Researcher: The starting design is a nanobody against bacterial large ribosomal subunit protein bL21.

Target: MYAVIKTGGKQYRVVSGEKIKVEQIPAEVGAEITLDQVLMVGEGESVKIGSPLVPGATVTAKVIAQGRHPKVKIFKMRRRKHYQKHQGHRQNFTEIEISGIAA

Starting binder: DVQLVESGGGLVQPGGSLRLSCAASGFTSSLNFMGWFRQAPGKEREFIGAIRLRTGTTFYAVSVKGRFTISRDNSKNTLYLQMNSLRPEDTAVYYCAAKPGRYGYDYEYKYWGQGTLVTVSS

With each chain numbered sequentially, rather than by an antibody scheme, how does the binder sit?

Modeller: All structures and binding effects here are a prediction model's plausible guesses, not measurements. The binder's Phe33, Phe47, Ala50, Phe59 and Tyr109 gather around target Pro26, while its Arg52 forms a salt bridge with target Glu23. Framework Tyr60 and Val62 make backbone hydrogen bonds to a target strand at Thr34 and Glu32, and CDR3 reaches target Arg68.

Researcher: Binder Phe33 rests against target Gln24 and Pro26, and binder Asp106 grazes that glutamine. Does the p.Phe33Tyr + p.Asp106Ser variant lose affinity?

Modeller: No, predicted affinity is preserved. Tyr33 keeps both contacts, suggesting that either aromatic ring serves, and Ser106 only brushes target Arg68. The starting design remains the parent sequence, the best so far, on which the next trial builds.

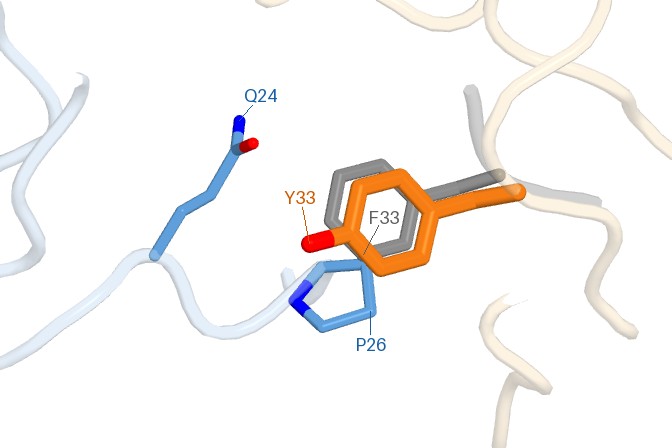
Binder p.Phe33Tyr with target Gln24 and Pro26, showing the old side chain in gray, the new in orange and target residues in blue. Dashes in these pictures mark polar contacts in a single prediction; a bond that most other predictions lack is treated as absent in the text.

Researcher: Binder Phe59 lies against target Ile25 and Pro26, while binder Tyr109 covers that proline and hydrogen-bonds to its backbone. Before I order p.Phe59Tyr + p.Tyr109Pro, does it hurt binding?

Modeller: No, it is predicted to help, and this becomes the parent sequence. The pose shifts. Tyr59 hydrogen-bonds to target Thr7 and sits against Ile25 and Leu35, while Pro109 has no lasting contact. Binder Arg52 gains a bond to the backbone of target Glu23, and binder Arg54 a salt bridge to its side chain. The backbone of binder Phe47 bonds to target Glu28, though some packing is lost. Tyrosine plausibly suits a hydrophobic patch with a polar rim, but either substitution could drive the gain.

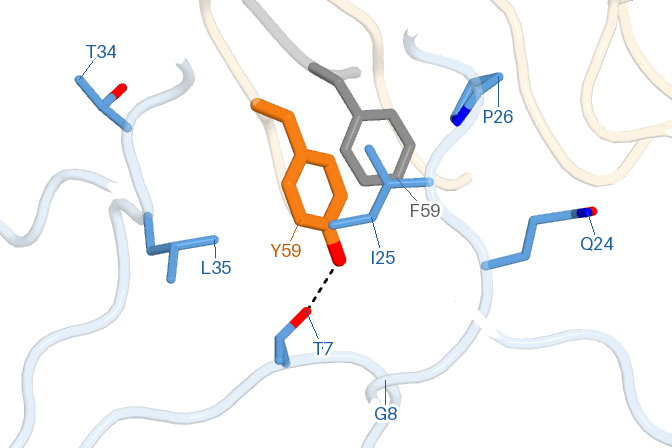
Binder p.Phe59Tyr with target Thr7, Ile25, Pro26 and Leu35.

Researcher: Binder Thr55 has no stable target contact, and Lys99 in CDR3 hydrogen-bonds to target Gln24. Hypothetically, would p.Thr55Asn + p.Lys99Glu make binding worse or better?

Modeller: Worse, by prediction. Asn55 finds no partner, Glu99 only skims target Gln24, and binder Arg52 loses its bond to the backbone of target Glu23. Reversing a positive charge near that acidic residue may be the cost, though the pair does not isolate it.

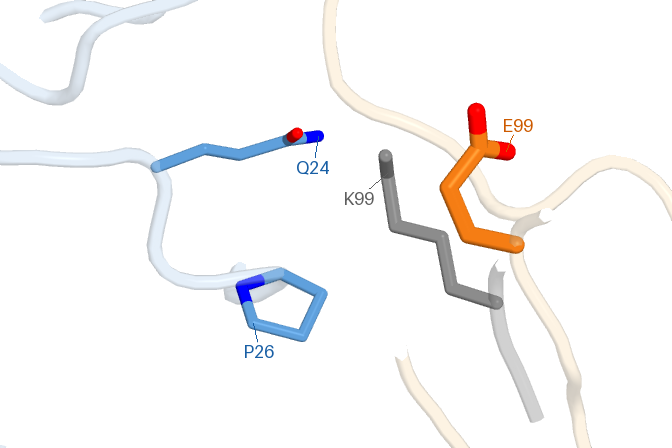
Binder p.Lys99Glu with target Gln24 and Pro26.

Researcher: Binder Thr58 grazes target Asp36, and binder Pro109 has no steady partner. Compared with the parent sequence, does p.Thr58Ile + p.Pro109Tyr improve binding?

Modeller: No, predicted binding declines. Ile58 makes no lasting contact, while Tyr109 regains its packing and hydrogen bond at target Pro26. Some framework packing returns, but binder Phe47, Arg52 and Lys99 lose hydrogen bonds to target Glu28, Glu23 and Gln24, respectively. Tyrosine may pull the binder toward its starting pose, trading away bonds elsewhere for its own.

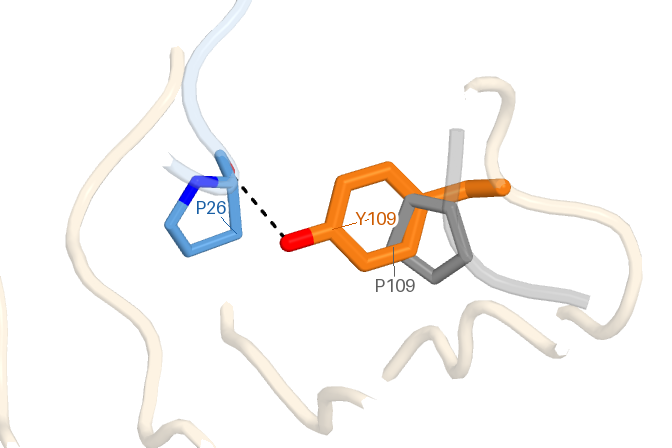
Binder p.Pro109Tyr with target Pro26.

Researcher: Binder Asn32 makes no consistent contact, while binder Tyr59 engages target Thr7, Ile25 and Leu35. Does p.Asn32Arg + p.Tyr59Phe lose affinity?

Modeller: Yes, predicted affinity falls sharply. Phe59 keeps the hydrophobic packing but lacks the hydroxyl that bonds to target Thr7. That loss probably contributes. Arg32 has no steady partner either, so the contacts cannot explain any part it plays.

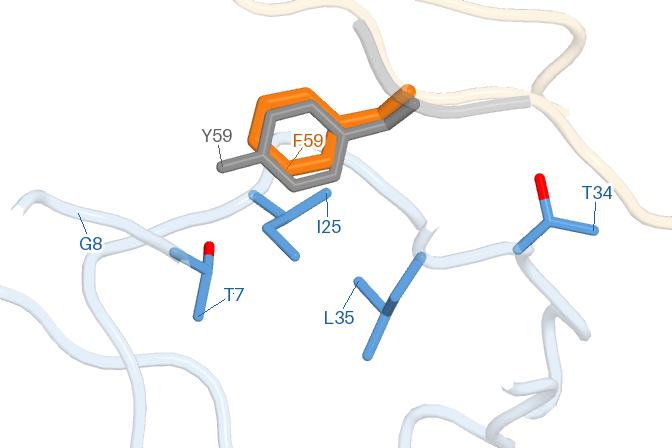
Binder p.Tyr59Phe with target Thr7, Ile25 and Leu35.

Researcher: Binder Tyr59 occupies that same patch, and Tyr105 in CDR3 leans on target Arg68. Before I order p.Tyr59Asp + p.Tyr105Asp, does it hurt binding?

Modeller: Yes, modelled binding suffers badly. The binder cannot be placed reliably, so there are no new contacts to describe. Both rings give way to short, charged side chains, and a carboxylate would presumably be costly to bury against target Ile25 and Leu35.

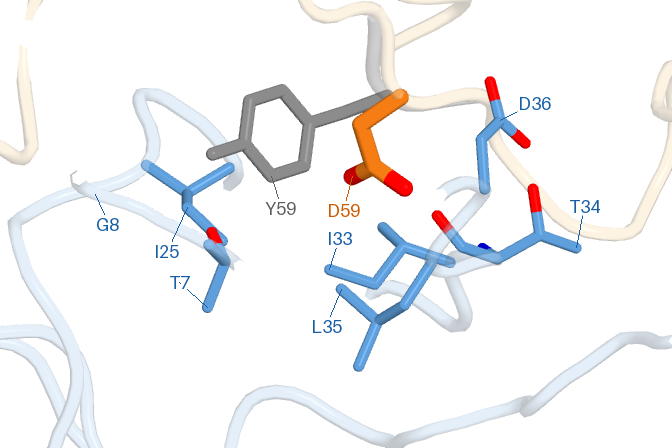
Binder p.Tyr59Asp laid onto the parent sequence's pose, with target Thr7, Ile25, Leu35 and Asp36.

Researcher: With binder Tyr105 against target Arg68 and binder Asp106 just reaching target Gln24, would p.Tyr105Phe + p.Asp106Asn make binding worse or better?

Modeller: Worse, in the prediction. Phe105 only brushes target Arg68 and Asn92, and Asn106 still grazes target Gln24. The hydroxyl may help seat the ring, or the aspartate's charge may help position CDR3.

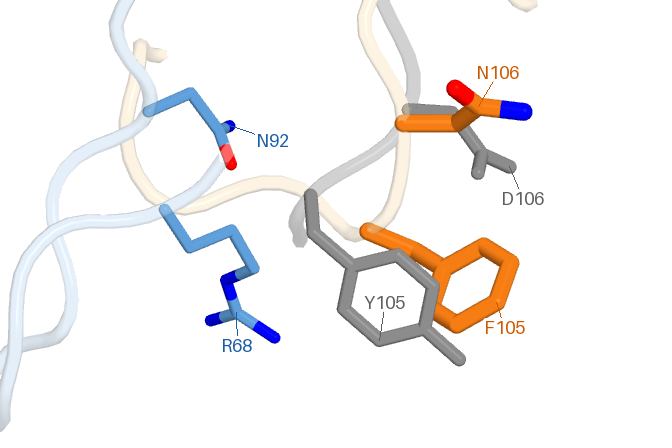
Binder p.Tyr105Phe + p.Asp106Asn with target Arg68 and Asn92.

Researcher: Binder Arg52 forms a salt bridge with target Glu23 and bonds to the backbones of Glu23 and Gln24, while binder Tyr59 bonds to target Thr7. Does p.Arg52Lys + p.Tyr59Phe improve on the parent sequence?

Modeller: No, computed binding declines. Lys52 keeps only the salt bridge, Phe59 keeps only the packing, and binder Arg54 loses its bridge to target Glu23. Lysine seems to supply the charge without the hydrogen-bonding reach of arginine's guanidinium group. The drop is smaller than with p.Asn32Arg + p.Tyr59Phe, so the missing hydroxyl probably does not explain all of that earlier loss.

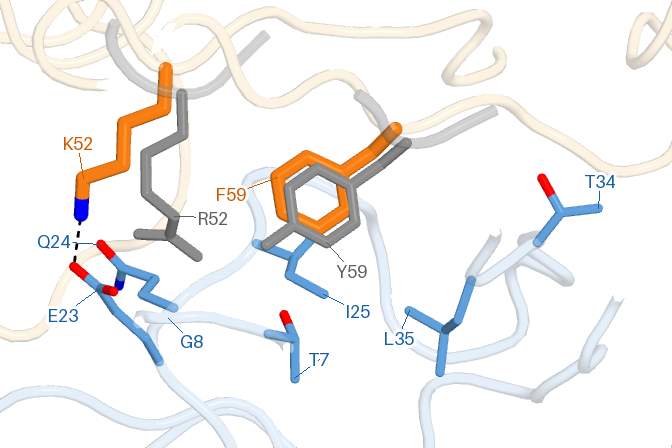
Binder p.Arg52Lys + p.Tyr59Phe with target Thr7, Glu23, Gln24 and Ile25.

Researcher: Binder Tyr107 rests on target Gln24, Ala27 and Gln66, and binder Tyr59 spans target Thr7, Ile25 and Leu35. Does p.Tyr59Ile + p.Tyr107Phe lose affinity?

Modeller: Yes, a loss is predicted. Ile59 meets target Ile25 and Ile33, with no bond to Thr7. Phe107 lies along target Gln66, Gly67, Arg68 and Asn92, its backbone bonding to Gln24. Binder Arg102 gains a salt bridge to target Glu23, but binder Gly104 loses its bond to target Asn92. The rearranged contacts apparently do not replace what the tyrosines provide.

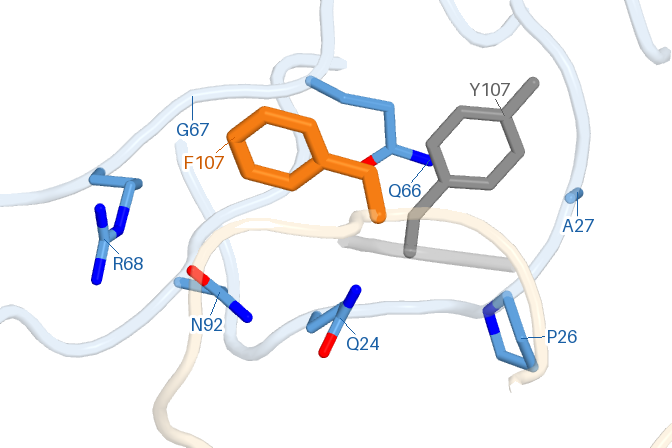
Binder p.Tyr107Phe with target Gln24, Gln66, Arg68 and Asn92.

Researcher: Binder Arg52 holds target Glu23 and Gln24, and binder Tyr107 covers target Gln24, Ala27 and Gln66. Before I order p.Arg52Thr + p.Tyr107Asn, does it hurt binding?

Modeller: Yes, binding is expected to suffer. Thr52 has no stable contact, although Asn107 hydrogen-bonds to target Gln24 and Gln66, and binder Arg102 again pairs with target Glu23. Threonine is probably too short to do arginine's job, and the new polar contacts seem insufficient compensation.

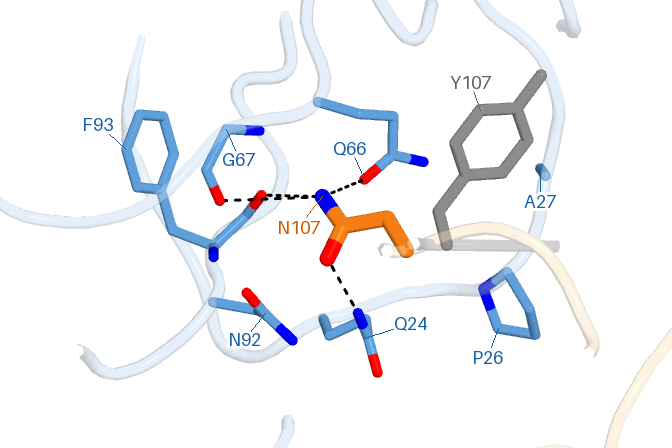
Binder p.Tyr107Asn with target Gln24, Ala27 and Gln66.

Researcher: Binder Tyr59 sits on target Ile25 and Leu35, and binder Tyr107 on target Gln24, Ala27 and Gln66. Would p.Tyr59Glu + p.Tyr107Ser make binding worse or better?

Modeller: Far worse, by prediction, with no dependable pose to inspect. As with aspartate, an acid at binder position 59 probably suits the hydrophobic patch poorly, though both trials also remove another aromatic ring.

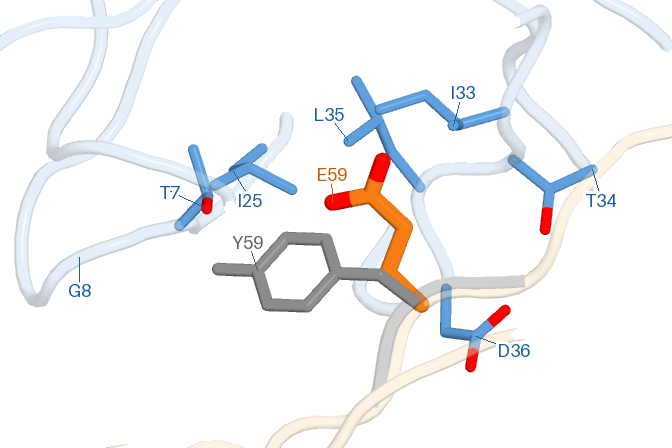
Binder p.Tyr59Glu laid onto the parent sequence's pose, with target Thr7, Ile25, Leu35 and Asp36.

Researcher: The backbone of binder Gly104 bonds to target Asn92, while binder Tyr107 spans target Gln24, Ala27 and Gln66. Does p.Gly104Ala + p.Tyr107Ile bind better than the parent sequence?

Modeller: No, predicted binding declines steeply. Ala104 keeps the backbone bond, but Ile107 retains only target Gln66, and binder Arg52 loses its hold on target Glu23. A branched side chain replacing the ring, or reduced flexibility without glycine, may disturb the interface well beyond CDR3.

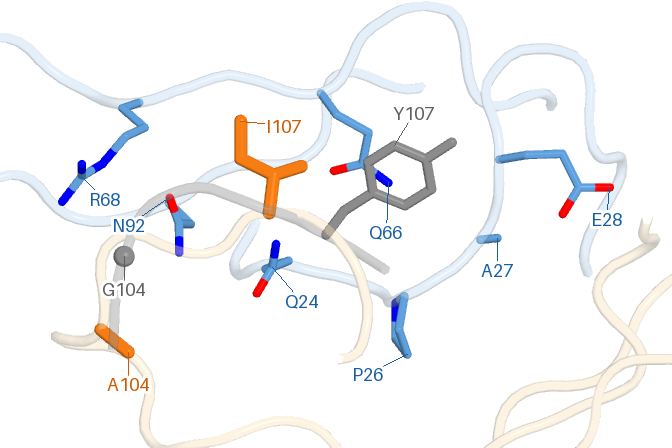
Binder p.Gly104Ala + p.Tyr107Ile with target Gln24, Ala27, Gln66 and Asn92.

Researcher: Binder Phe33 covers target Gln24 and Pro26, and binder Arg52 bonds to target Glu23 and Gln24. Does p.Phe33Val + p.Arg52Asn lose affinity?

Modeller: Yes, the predicted loss is large. Val33 reaches only target Pro26, and Asn52 scarcely meets target Glu23. Framework contacts with target Glu28, Thr34 and Thr60 also drop away. Shortening both side chains probably loosens the grip on this loop and the neighbouring strand.

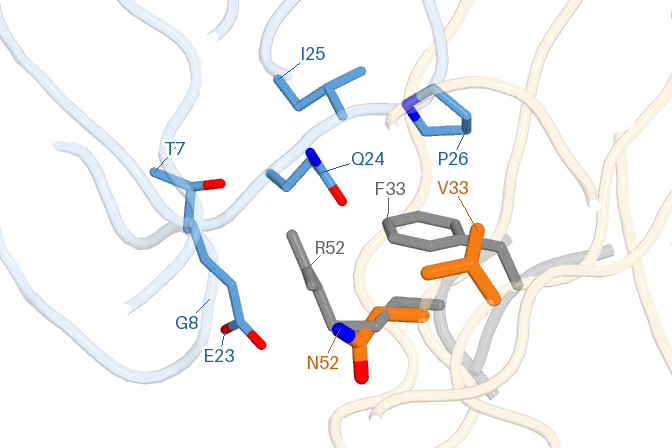
Binder p.Phe33Val + p.Arg52Asn with target Glu23, Gln24 and Pro26.

Researcher: In CDR2, Thr55 has no stable partner and Thr57 just brushes target Gln37. Before I order p.Thr55Asn + p.Thr57Gln, does it hurt binding?

Modeller: No, it helps in the prediction, and both substitutions join the parent sequence. Gln57 hydrogen-bonds to the backbones of target Lys6 and Gly8 and rests against Thr7 and Gln37, while Asn55 grazes target Gly9. Glutamine's longer reach is the likelier explanation, bringing an amide to backbone groups that threonine misses.

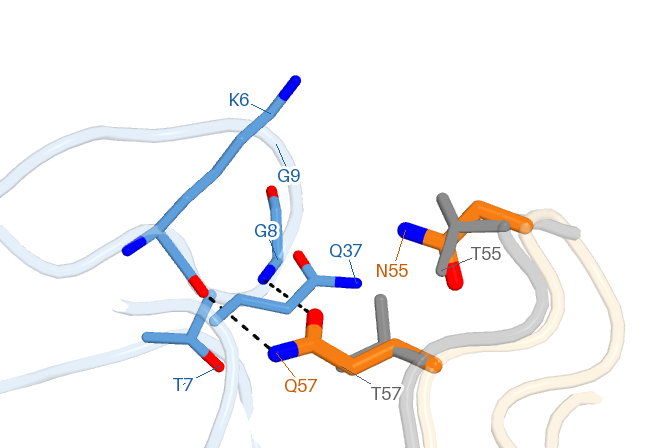
Binder p.Thr55Asn + p.Thr57Gln with target Lys6, Thr7, Gly8, Gly9 and Gln37.

Researcher: Binder Thr28 has no lasting contact, and binder Gln57 now bonds to target Lys6 and Gly8. Would p.Thr28Val + p.Gln57Thr make binding worse or better?

Modeller: Worse, as modelled. Thr57 returns to brushing target Gln37, and Val28 finds no partner. With Asn55 still present, this supports a role for the glutamine's hydrogen bonds, although an indirect effect of Val28 remains possible.

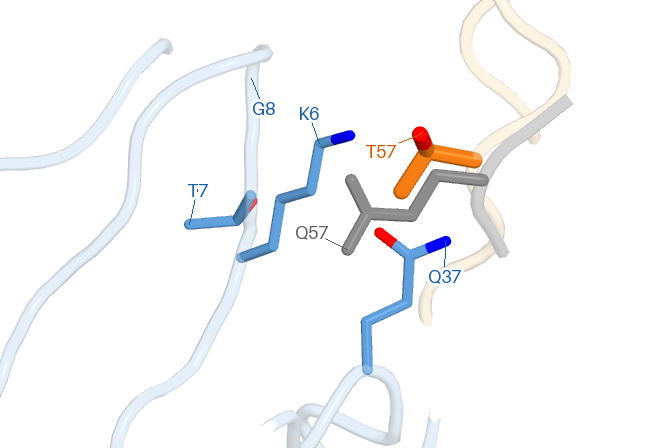
Binder p.Gln57Thr with target Lys6, Thr7, Gly8 and Gln37.

Researcher: Neither Ser30 in CDR1 nor Thr58 in CDR2 now contacts the target steadily. Compared with the parent sequence, does p.Ser30Tyr + p.Thr58Tyr improve binding?

Modeller: Yes, predicted binding improves, and both are carried forward. Tyr30 has no consistent partner and Tyr58 only skims target Asp36, so the contacts do not explain the gain.

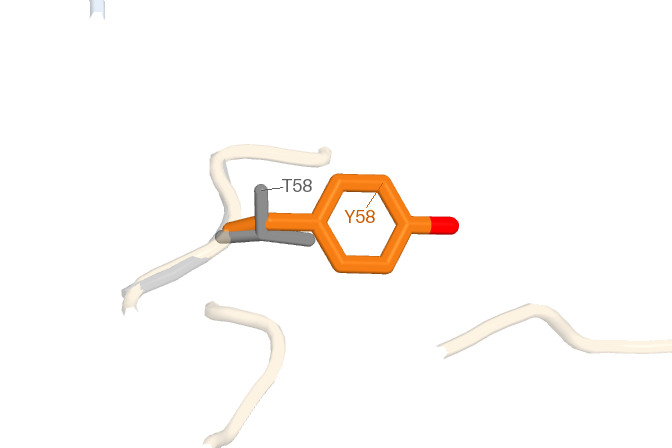
Binder p.Thr58Tyr, with no target residue close enough to be drawn.

Researcher: Which design is best overall?

Modeller: The one carrying p.Ser30Tyr + p.Thr55Asn + p.Thr57Gln + p.Thr58Tyr + p.Phe59Tyr + p.Tyr109Pro. It is predicted to bind far better than the starting design, with a confidently modelled interface.

Final binder: DVQLVESGGGLVQPGGSLRLSCAASGFTSYLNFMGWFRQAPGKEREFIGAIRLRNGQYYYAVSVKGRFTISRDNSKNTLYLQMNSLRPEDTAVYYCAAKPGRYGYDYEPKYWGQGTLVTVSS

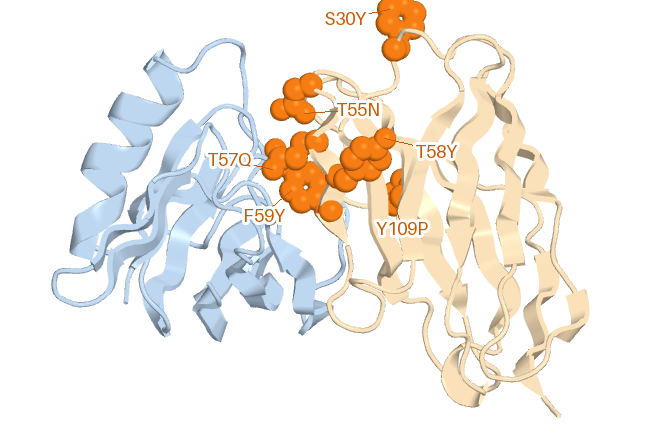
The whole final complex, with the target pale blue, the binder pale orange and side chains that differ from the start as orange spheres.

Researcher: What does this target want from a binder?

Modeller: The predictions favor aromatic packing around the target loop from Glu23 to Glu28, secured by hydrogen bonds. In CDR2, that means arginine at 52 for target Glu23 and the adjoining backbone, glutamine at 57 for the backbone of target Lys6 and Gly8, and tyrosine at 59, with its ring on target Ile25 and Leu35 and its hydroxyl at Thr7.

Elsewhere in the binder, they favor phenylalanine or tyrosine at 33, lysine at 99, tyrosines at 105 and 107, and proline over tyrosine at 109. Binder Phe47, Arg54, Tyr60, Val62 and Lys65 also support the interface, though no trial varies them.

The predictions argue against acids at binder positions 59, 99 and 105, shorter side chains at 52, and giving up the rings at 33, 59 or 107. Because every trial pairs substitutions, each preference for a single position remains an inference.